The target is a nuclear transport factor 2 family protein from an unclassified Massilia: MPNHVPAEIADAEARLHEAMLASDLTVLDELIDHGLIFTNHLGQVFGKHDDLDTHRSGLLRLARMDPSEMRVVVDGDCAIVSVRVAVAGQFGRSPFSADLRYSRVWRRAPDGAWRLVAAHASEIRAPAP

The starting binder is a nanobody of 118 residues: QVQLVETGGGLVQPGGSLKLSCAASGSISNFLSMGWYRQAPGKQRELVATMLINGTIYSEDSVKGRFTISRDNAKNTVYLQMNSLKPEDTAVYYCNAVGRDENFDEYWGQGTQVTVSS

In silico complex, binder last:
Amino acid sequence: MPNHVPAEIADAEARLHEAMLASDLTVLDELIDHGLIFTNHLGQVFGKHDDLDTHRSGLLRLARMDPSEMRVVVDGDCAIVSVRVAVAGQFGRSPFSADLRYSRVWRRAPDGAWRLVAAHASEIRAPAP
Amino acid sequence: QVQLVETGGGLVQPGGSLKLSCAASGSISNFLSMGWYRQAPGKQRELVATMLINGTIYSEDSVKGRFTISRDNAKNTVYLQMNSLKPEDTAVYYCNAVGRDENFDEYWGQGTQVTVSS
Repeated sequence: MPNHVPAEIADAEARLHEAMLASDLTVLDELIDHGLIFTNHLGQVFGKHDDLDTHRSGLLRLARMDPSEMRVVVDGDCAIVSVRVAVAGQFGRSPFSADLRYSRVWRRAPDGAWRLVAAHASEIRAPAP
Repeated sequence: QVQLVETGGGLVQPGGSLKLSCAASGSISNFLSMGWYRQAPGKQRELVATMLINGTIYSEDSVKGRFTISRDNAKNTVYLQMNSLKPEDTAVYYCNAVGRDENFDEYWGQGTQVTVSS
């Protein structure tokens, strides 16, 4: 597996993180494919509107997203991303932080734009003290 | 009209474990988030852990690795497994849920006391 992160994918990831930080519904709507598939750890399937509702509600307000350990595999019009993201912000009025692993699948549309077609976030847990 | 009912609180020694349960009933069958807050005497209510509908979990740093949140969406139930309990975890624990109605209404349970004392 190459360690190189293609510039187009790095840019898509950066745009996504910037939009999440700003809760920018217009940019999120542009970046997320209409057919987005999330499968949560309970085996339930959710879509684009679930993610948009989270940002629209104001429940999650992110202040910081620090990516690391990004790995990308590109095959034609498909890019598979694994990235570790340290996040901080507020949930409701409560501060939080999380160390998350995102798995994302991007697809290049006929217009040349990369759109997010699948995503999952898992928490990276420290061992119990 | 939504009701959240917590169970599972109690008195436990340091190092012990408890499992909290919160079942939602009423007119809303799908929640944007379900989770747990706690309030110790003289302190502000703080987030313990919450799970969004897409499975993303947010939790307070002091409970990471010790507390595990899970949901059974078919039963509209959220759980909090609390391990390695410390006296600092003593608080009233409140179930919280956010609905997917037009206003994203927030619902709270009555709270259940967790006391960690030798």

The site pairs a polar helix on the target, carrying Asp50, Asp51, Asp53, Thr54 and Ser57, with a hydrophobic patch of Leu59, Leu60, Phe91 and Phe96. The target's Asn40 and His41 also take part. The nanobody reaches this surface with its three binding loops, CDR1 to CDR3, and some framework residues.

Every structure and outcome here is computed, and none has been checked by experiment. Each trial mutates the reference, the best binder so far. Numbering runs sequentially along each chain and follows no antibody scheme.

The first trial puts threonine in place of Gly55, which grazes target Asn40 and His41, and asparagine in place of Phe104, which rests on target Asp53, Arg56 and Ser57. Does the nanobody bind more or less avidly?

Result: Apparently neither; predicted binding is about the same, and the reference stays. The pose shifts, with Thr55 skimming target His41 and Leu100, and Asn104 just reaching target Ser57. New packing elsewhere may offset the lost contacts.

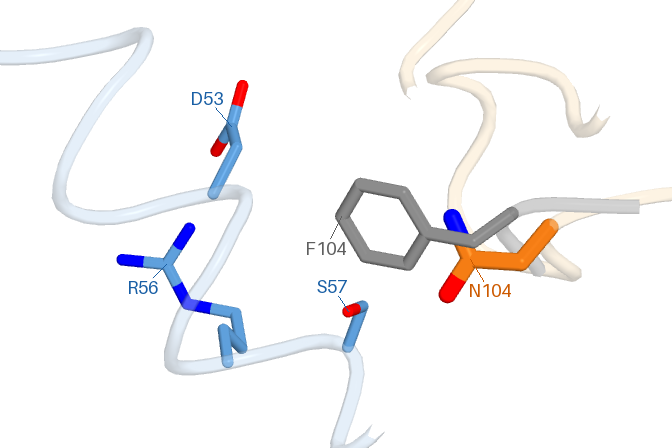
Asparagine in place of Phe104, with the old side chain gray, the new one orange, and target Asp53, Arg56 and Ser57 blue. Dashes in these pictures mark polar contacts in a single prediction; the text follows the consensus of the predictions, so the two can differ.

In CDR2, Thr56 only brushes target Ala121. Does serine in place of Thr56 gain or lose affinity?

Result: Neither; predicted affinity is essentially unchanged, and the mutation is set aside. Ser56 has no lasting target contact, and the missing methyl group probably contributed little.

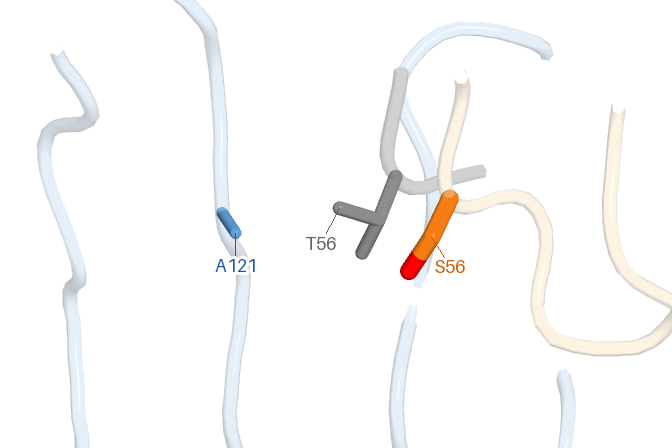
Serine in place of Thr56, with target Ala121.

Binder Leu52 leans on target Phe91, while Gly55 lies at the edge of target Asn40 and His41. Will the target be bound less tightly with arginine in place of Leu52 and aspartate in place of Gly55?

Result: Yes, far less tightly in the prediction. No reliable pose emerges. Burying either new charge could be costly, but their effects cannot be separated.

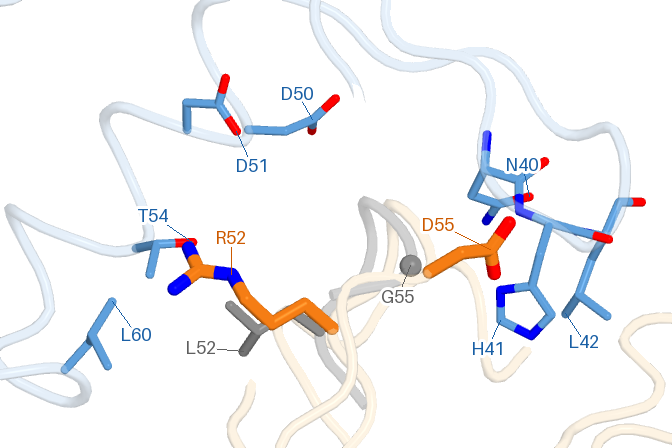
Arginine in place of Leu52 and aspartate in place of Gly55, overlaid on the reference pose near target Asn40, His41, Asp50, Asp51 and Leu60.

Next come arginine in place of Gly55, beside target Asn40 and His41, and threonine in place of Phe104, which covers target Asp53, Arg56 and Ser57. Is binding more or less avid?

Result: Less avid, the model suggests. The binder cannot be placed with confidence. Arginine may crowd the space around glycine, though threonine could share the blame.

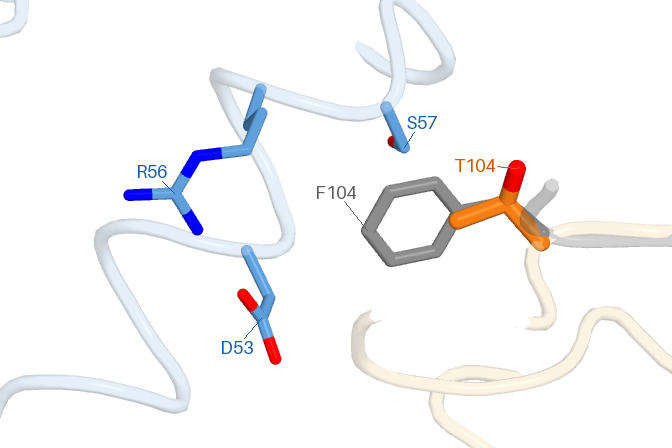
Threonine in place of Phe104, overlaid on the reference pose with target Asp53, Arg56 and Ser57.

In CDR1, Leu32 sits against Asp53 and Thr54 of the target's acidic helix. Does lysine in place of Leu32 gain or lose affinity?

Result: It loses a great deal of predicted affinity. There is no dependable pose to inspect, but nearby acids seemingly cannot repay the loss of leucine's nonpolar packing.

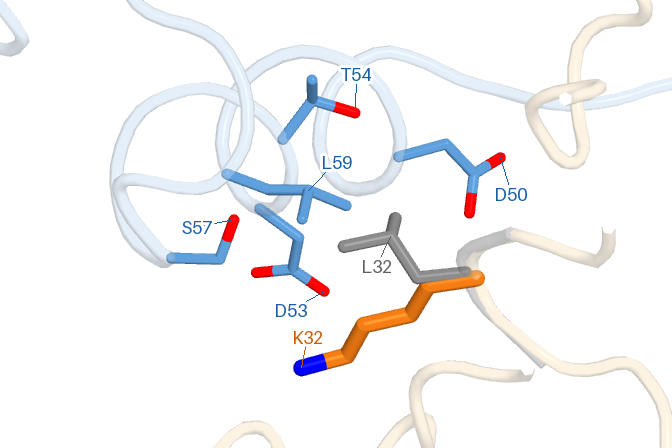
Lysine in place of Leu32, overlaid on the reference pose with target Asp50, Asp53 and Thr54.

Arginine offers a broader charged group with more hydrogen bond donors. Will arginine in place of Leu32, at the same contact with target Asp53 and Thr54, loosen binding?

Result: Yes, predicted binding is much weaker. Again the pose is uncertain, suggesting that a long, charged side chain suits this spot poorly.

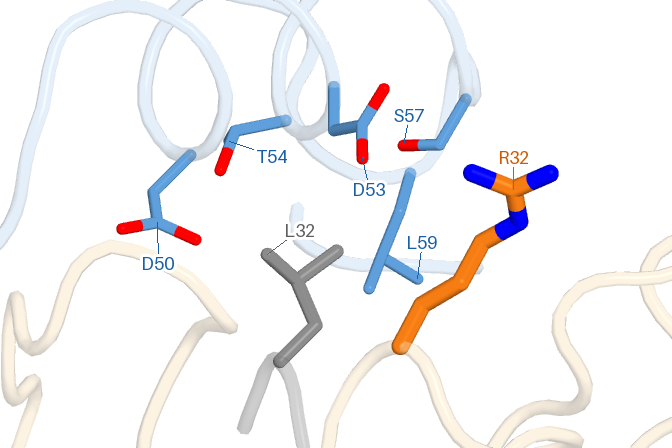
Arginine in place of Leu32, with target Asp50, Asp53 and Thr54.

Binder Ile53 packs against target Phe46 and Asp50 and makes a backbone hydrogen bond to target Asn40. With glycine in place of Ile53, is binding more or less avid?

Result: Less avid, by the prediction. No convincing pose is found. Glycine removes the side chain and frees the backbone, and either could unsettle CDR2.

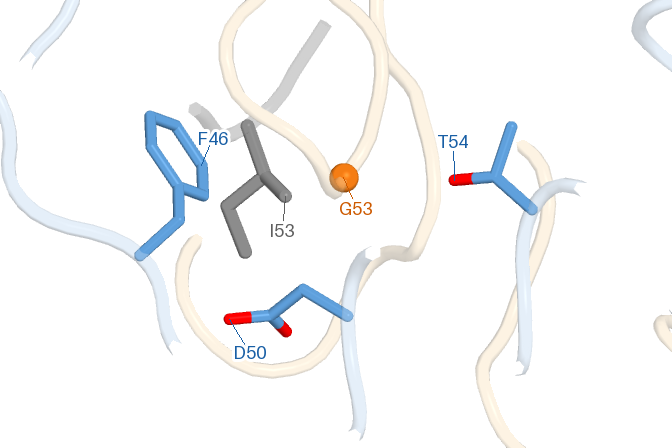
Glycine in place of Ile53, with target Phe46, Asp50 and Thr54.

This trial puts threonine in place of Tyr58, which touches target Leu60, Phe91 and Phe96, and tyrosine in place of Phe104, which lies along the target helix. Does the variant gain or lose affinity?

Result: It gains predicted affinity and becomes the reference. Thr58 keeps the contact with target Phe96, while Tyr104 hydrogen bonds to target Asp53 and rests on Ser57. Binder Leu32, Ser33 and Met51 pick up target Leu59, Phe91 and Leu42 respectively, although some other contacts go. The new hydrogen bond or a better fit around the smaller residue could be responsible.

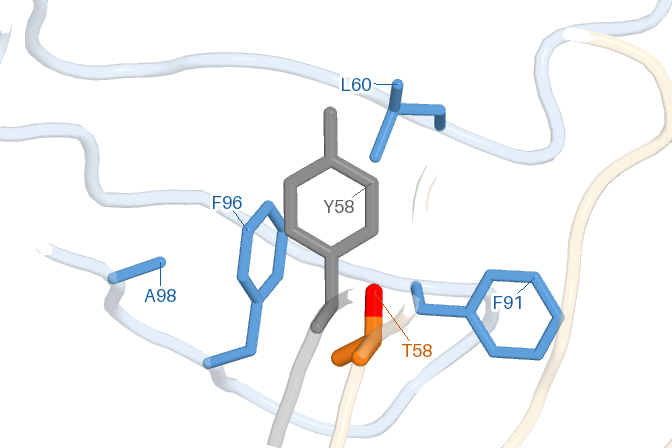
Threonine in place of Tyr58, with target Leu60, Phe91 and Phe96.

Binder Thr50 meets the ring of target Phe91. Will the target be held less tightly with glutamine in place of Thr50?

Result: Yes, less tightly in the model. Gln50 still meets that ring, but binder Leu52 leaves target Leu60, and binder Lys64 loses its hydrogen bond to the backbone of target Ser97. The longer side chain may nudge the surfaces out of register.

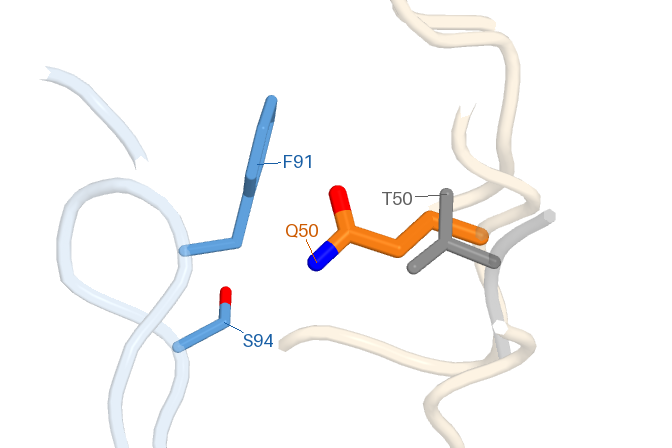
Glutamine in place of Thr50, with target Phe91 and Ser94.

Binder Leu32 now touches target Asp53, Thr54 and Leu59. With aspartate in place of Leu32, does the nanobody bind more or less avidly?

Result: Far less avidly, the prediction says. No trustworthy pose remains. Repulsion from target Asp53 is plausible, but since both signs of charge fail here, lost hydrophobic packing is the simpler explanation.

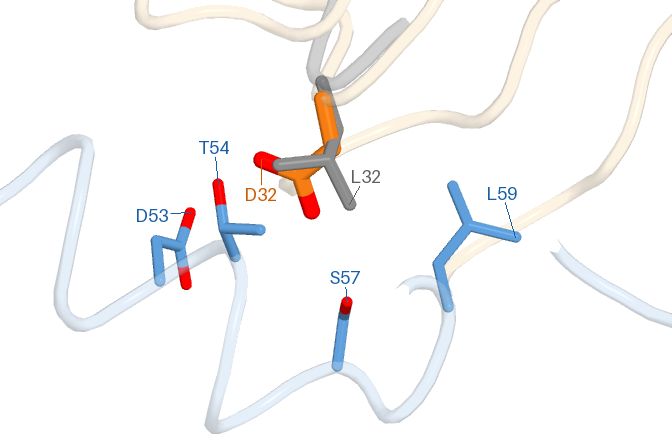
Aspartate in place of Leu32, overlaid on the reference pose with target Asp53, Thr54 and Leu59.

In this reference, Gly55 lightly touches target Phe38, Asn40 and Phe46. Does threonine in place of Gly55, on its own, gain or lose affinity?

Result: Neither; computed affinity is about level, so glycine stays. Thr55 only grazes target Asn40 and His41. Binder Ile57 moves onto target Phe91 and Phe96 as binder Thr58 leaves the latter, part of what looks like an even trade.

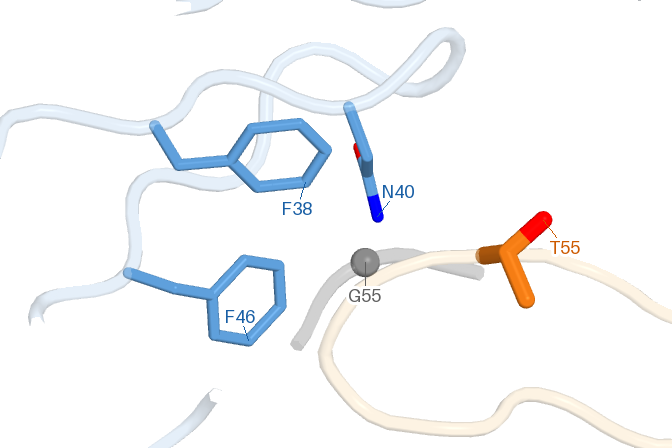
Threonine in place of Gly55, with target Phe38, Asn40 and Phe46.

Binder Ile53 still rests against target Phe46 and Asp50. Will binding be less tight with valine in place of Ile53?

Result: No, it is predicted to be tighter, and this becomes the reference. Val53 keeps only target Asp50, but binder Asn54 gains a backbone hydrogen bond to target Thr54, and binder Ile57 reaches target Leu42. Valine may let the loop settle while retaining the branched support that glycine lacks.

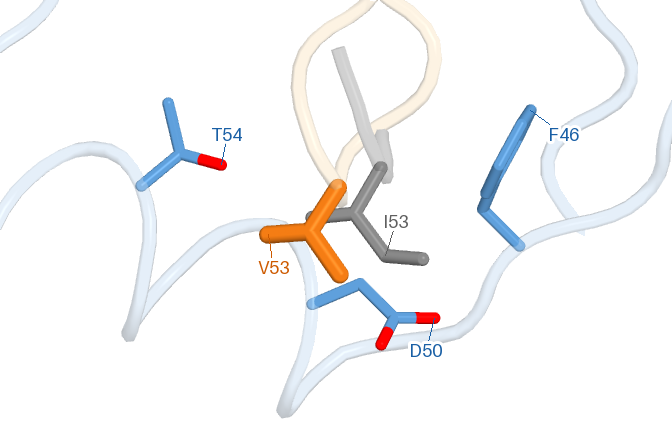
Valine in place of Ile53, with target Phe46, Asp50 and Thr54.

Binder Asn54 nestles among target Asp50, Asp51 and Thr54, with a hydrogen bond to Asp51 and a backbone one to Thr54. With serine in place of Asn54, is binding more or less avid?

Result: Less avid, as modelled. Ser54 touches only target Thr54 and makes neither bond, probably because it lacks asparagine's reach.

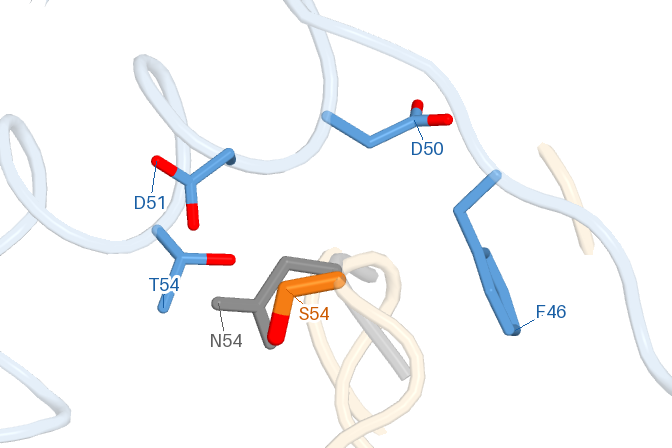
Serine in place of Asn54, with target Asp50, Asp51 and Thr54.

Binder Ile57 lies on target His41 and Leu42, and binder Thr58 on target Phe91 and Phe96. With threonine in place of Ile57 and tryptophan in place of Thr58, is affinity gained or lost?

Result: Predicted affinity falls sharply. Thr57 hydrogen bonds to target His41 but gives up Leu42, while Trp58 spreads across target Phe91, Ser94 and Phe96. Binder Ser33 and Thr56 lose target Phe91 and Leu60 respectively. The bulky ring may displace its neighbours, or the loss of isoleucine may matter more.

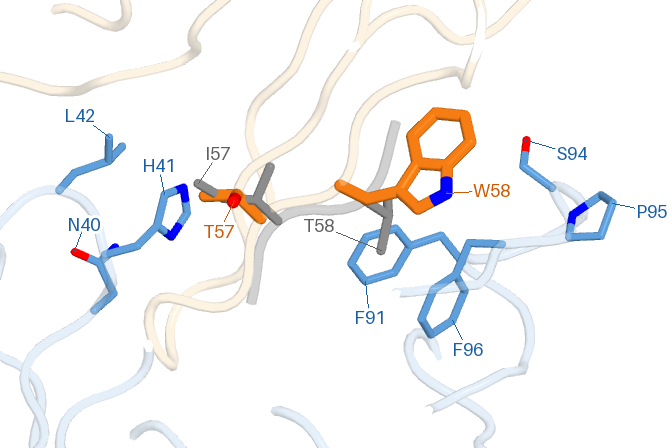
Threonine in place of Ile57 and tryptophan in place of Thr58, with target His41, Leu42, Phe91 and Phe96.

Binder Leu32 currently contacts target Asp53, Ser57 and Leu59. Will the target be bound less tightly with isoleucine in place of Leu32?

Result: No, more tightly by the prediction, and the mutation is carried forward. Ile32 sits on target Asp53, Thr54 and Ser57, and binder Leu52 regains target Leu60. Moving the branch point probably improves the fit while preserving size and hydrophobicity.

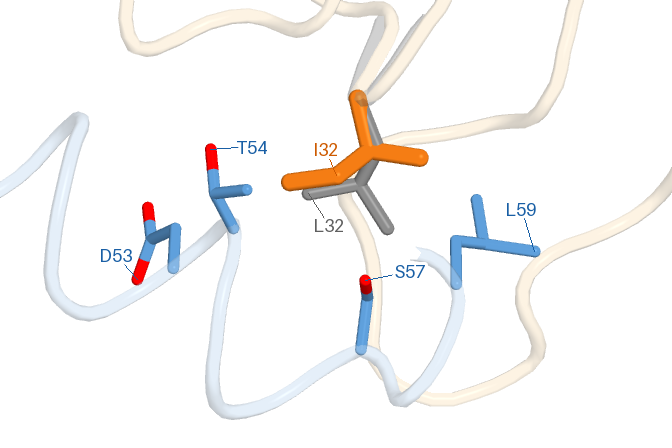
Isoleucine in place of Leu32, with target Asp53, Thr54, Ser57 and Leu59.

Binder Asn54 hydrogen bonds to target Asp51 and Thr54, and Gly55 now has a backbone hydrogen bond to target Asn40. With tyrosine in place of Asn54 and methionine in place of Gly55, is binding more or less avid?

Result: Much less avid, the model indicates. Tyr54 lies against target Phe38 and Asp51, Met55 scarcely reaches target Tyr102, and those hydrogen bonds vanish. The pose shifts and binder Ile32 comes off the helix, suggesting that the turn cannot accommodate the combined bulk.

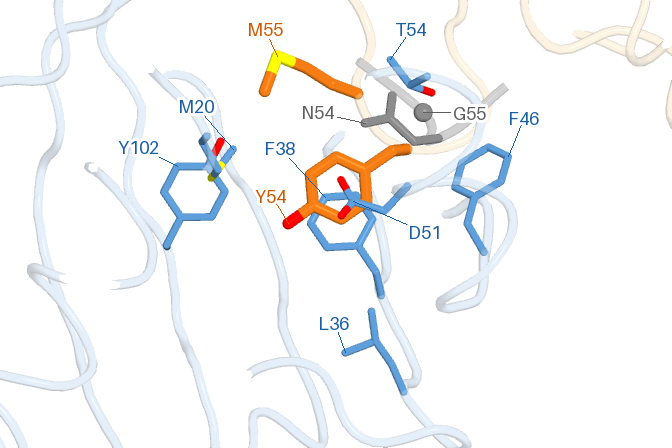
Tyrosine in place of Asn54 and methionine in place of Gly55, with target Phe38, Asp51, Thr54 and Tyr102.

Binder Thr56 touches target Leu60, and binder Thr58 touches target Phe91 and Phe96. Does a variant with methionine in place of Thr56 and leucine in place of Thr58 gain or lose affinity?

Result: It gains predicted affinity and takes over as the reference. Met56 spans target Leu60 and Phe96, while Leu58 holds both rings. Nonpolar side chains likely suit this patch better than hydroxyl groups do, though neither mutation is tested alone.

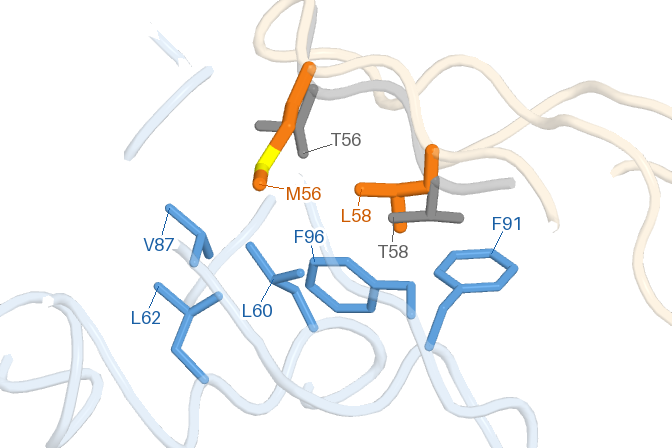
Methionine in place of Thr56 and leucine in place of Thr58, with target Leu60, Phe91 and Phe96.

Here binder Ile32 presses on target Asp53, Ser57 and Leu59. Will serine in place of Ile32 weaken the grip?

Result: Yes, the predicted grip is far weaker. Ser32 merely brushes target Ser57 and Leu59, and contacts gained elsewhere do not compensate. Being uncharged seems insufficient here without nonpolar bulk.

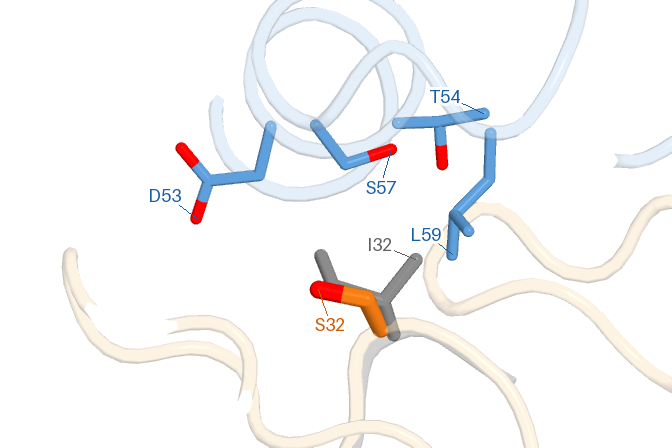
Serine in place of Ile32, with target Asp53, Ser57 and Leu59.

The best design overall has isoleucine in place of Leu32, valine in place of Ile53, methionine in place of Thr56, leucine in place of Tyr58 and tyrosine in place of Phe104. It is predicted to bind far better than the start, with a confidently modelled interface.

Its sequence is: QVQLVETGGGLVQPGGSLKLSCAASGSISNFISMGWYRQAPGKQRELVATMLVNGMILSEDSVKGRFTISRDNAKNTVYLQMNSLKPEDTAVYYCNAVGRDENYDEYWGQGTQVTVSS

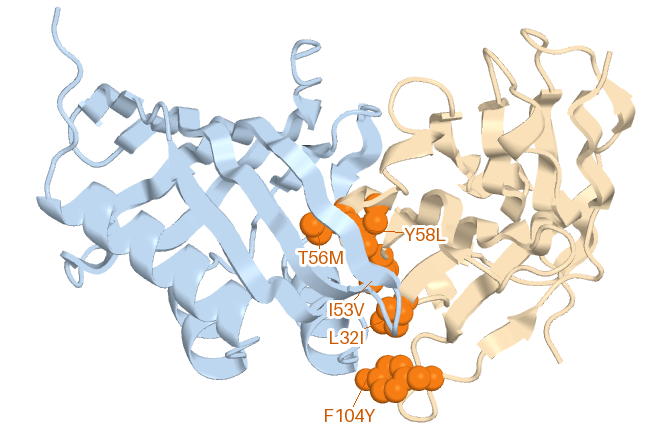
The whole final complex, with the target pale blue, the binder pale orange and the side chains that differ from the start as orange spheres.

Along the target helix, the predictions favor a branched hydrophobic residue at binder position 32, preferably isoleucine, with a compact valine at 53 and a hydrogen bonding asparagine at 54. Binder Arg100, never varied, supplies salt bridges to target Asp50 and Asp53. Binder Tyr104 rests on target Ser57, though its benefit is seen only as part of a pair.

Over target Leu60, Phe91 and Phe96, they favor medium-sized nonpolar side chains: binder Leu52, Met56 and Leu58, supported by the small Ser33 and Thr50. Binder Ile57 covers target His41 and Leu42, and binder Gly55 makes a backbone hydrogen bond to target Asn40, although threonine is tolerated at 55 in earlier references.

The predictions argue against charge or serine at binder position 32, glutamine at 50, glycine at 53 and serine at 54. On the less direct evidence of paired mutations, they also discourage charges at 52 and 55, large residues at 54 and 55, and threonine at 57 with tryptophan at 58. Even beside its acidic helix, this target is predicted to prefer close nonpolar packing around a few well-placed polar contacts.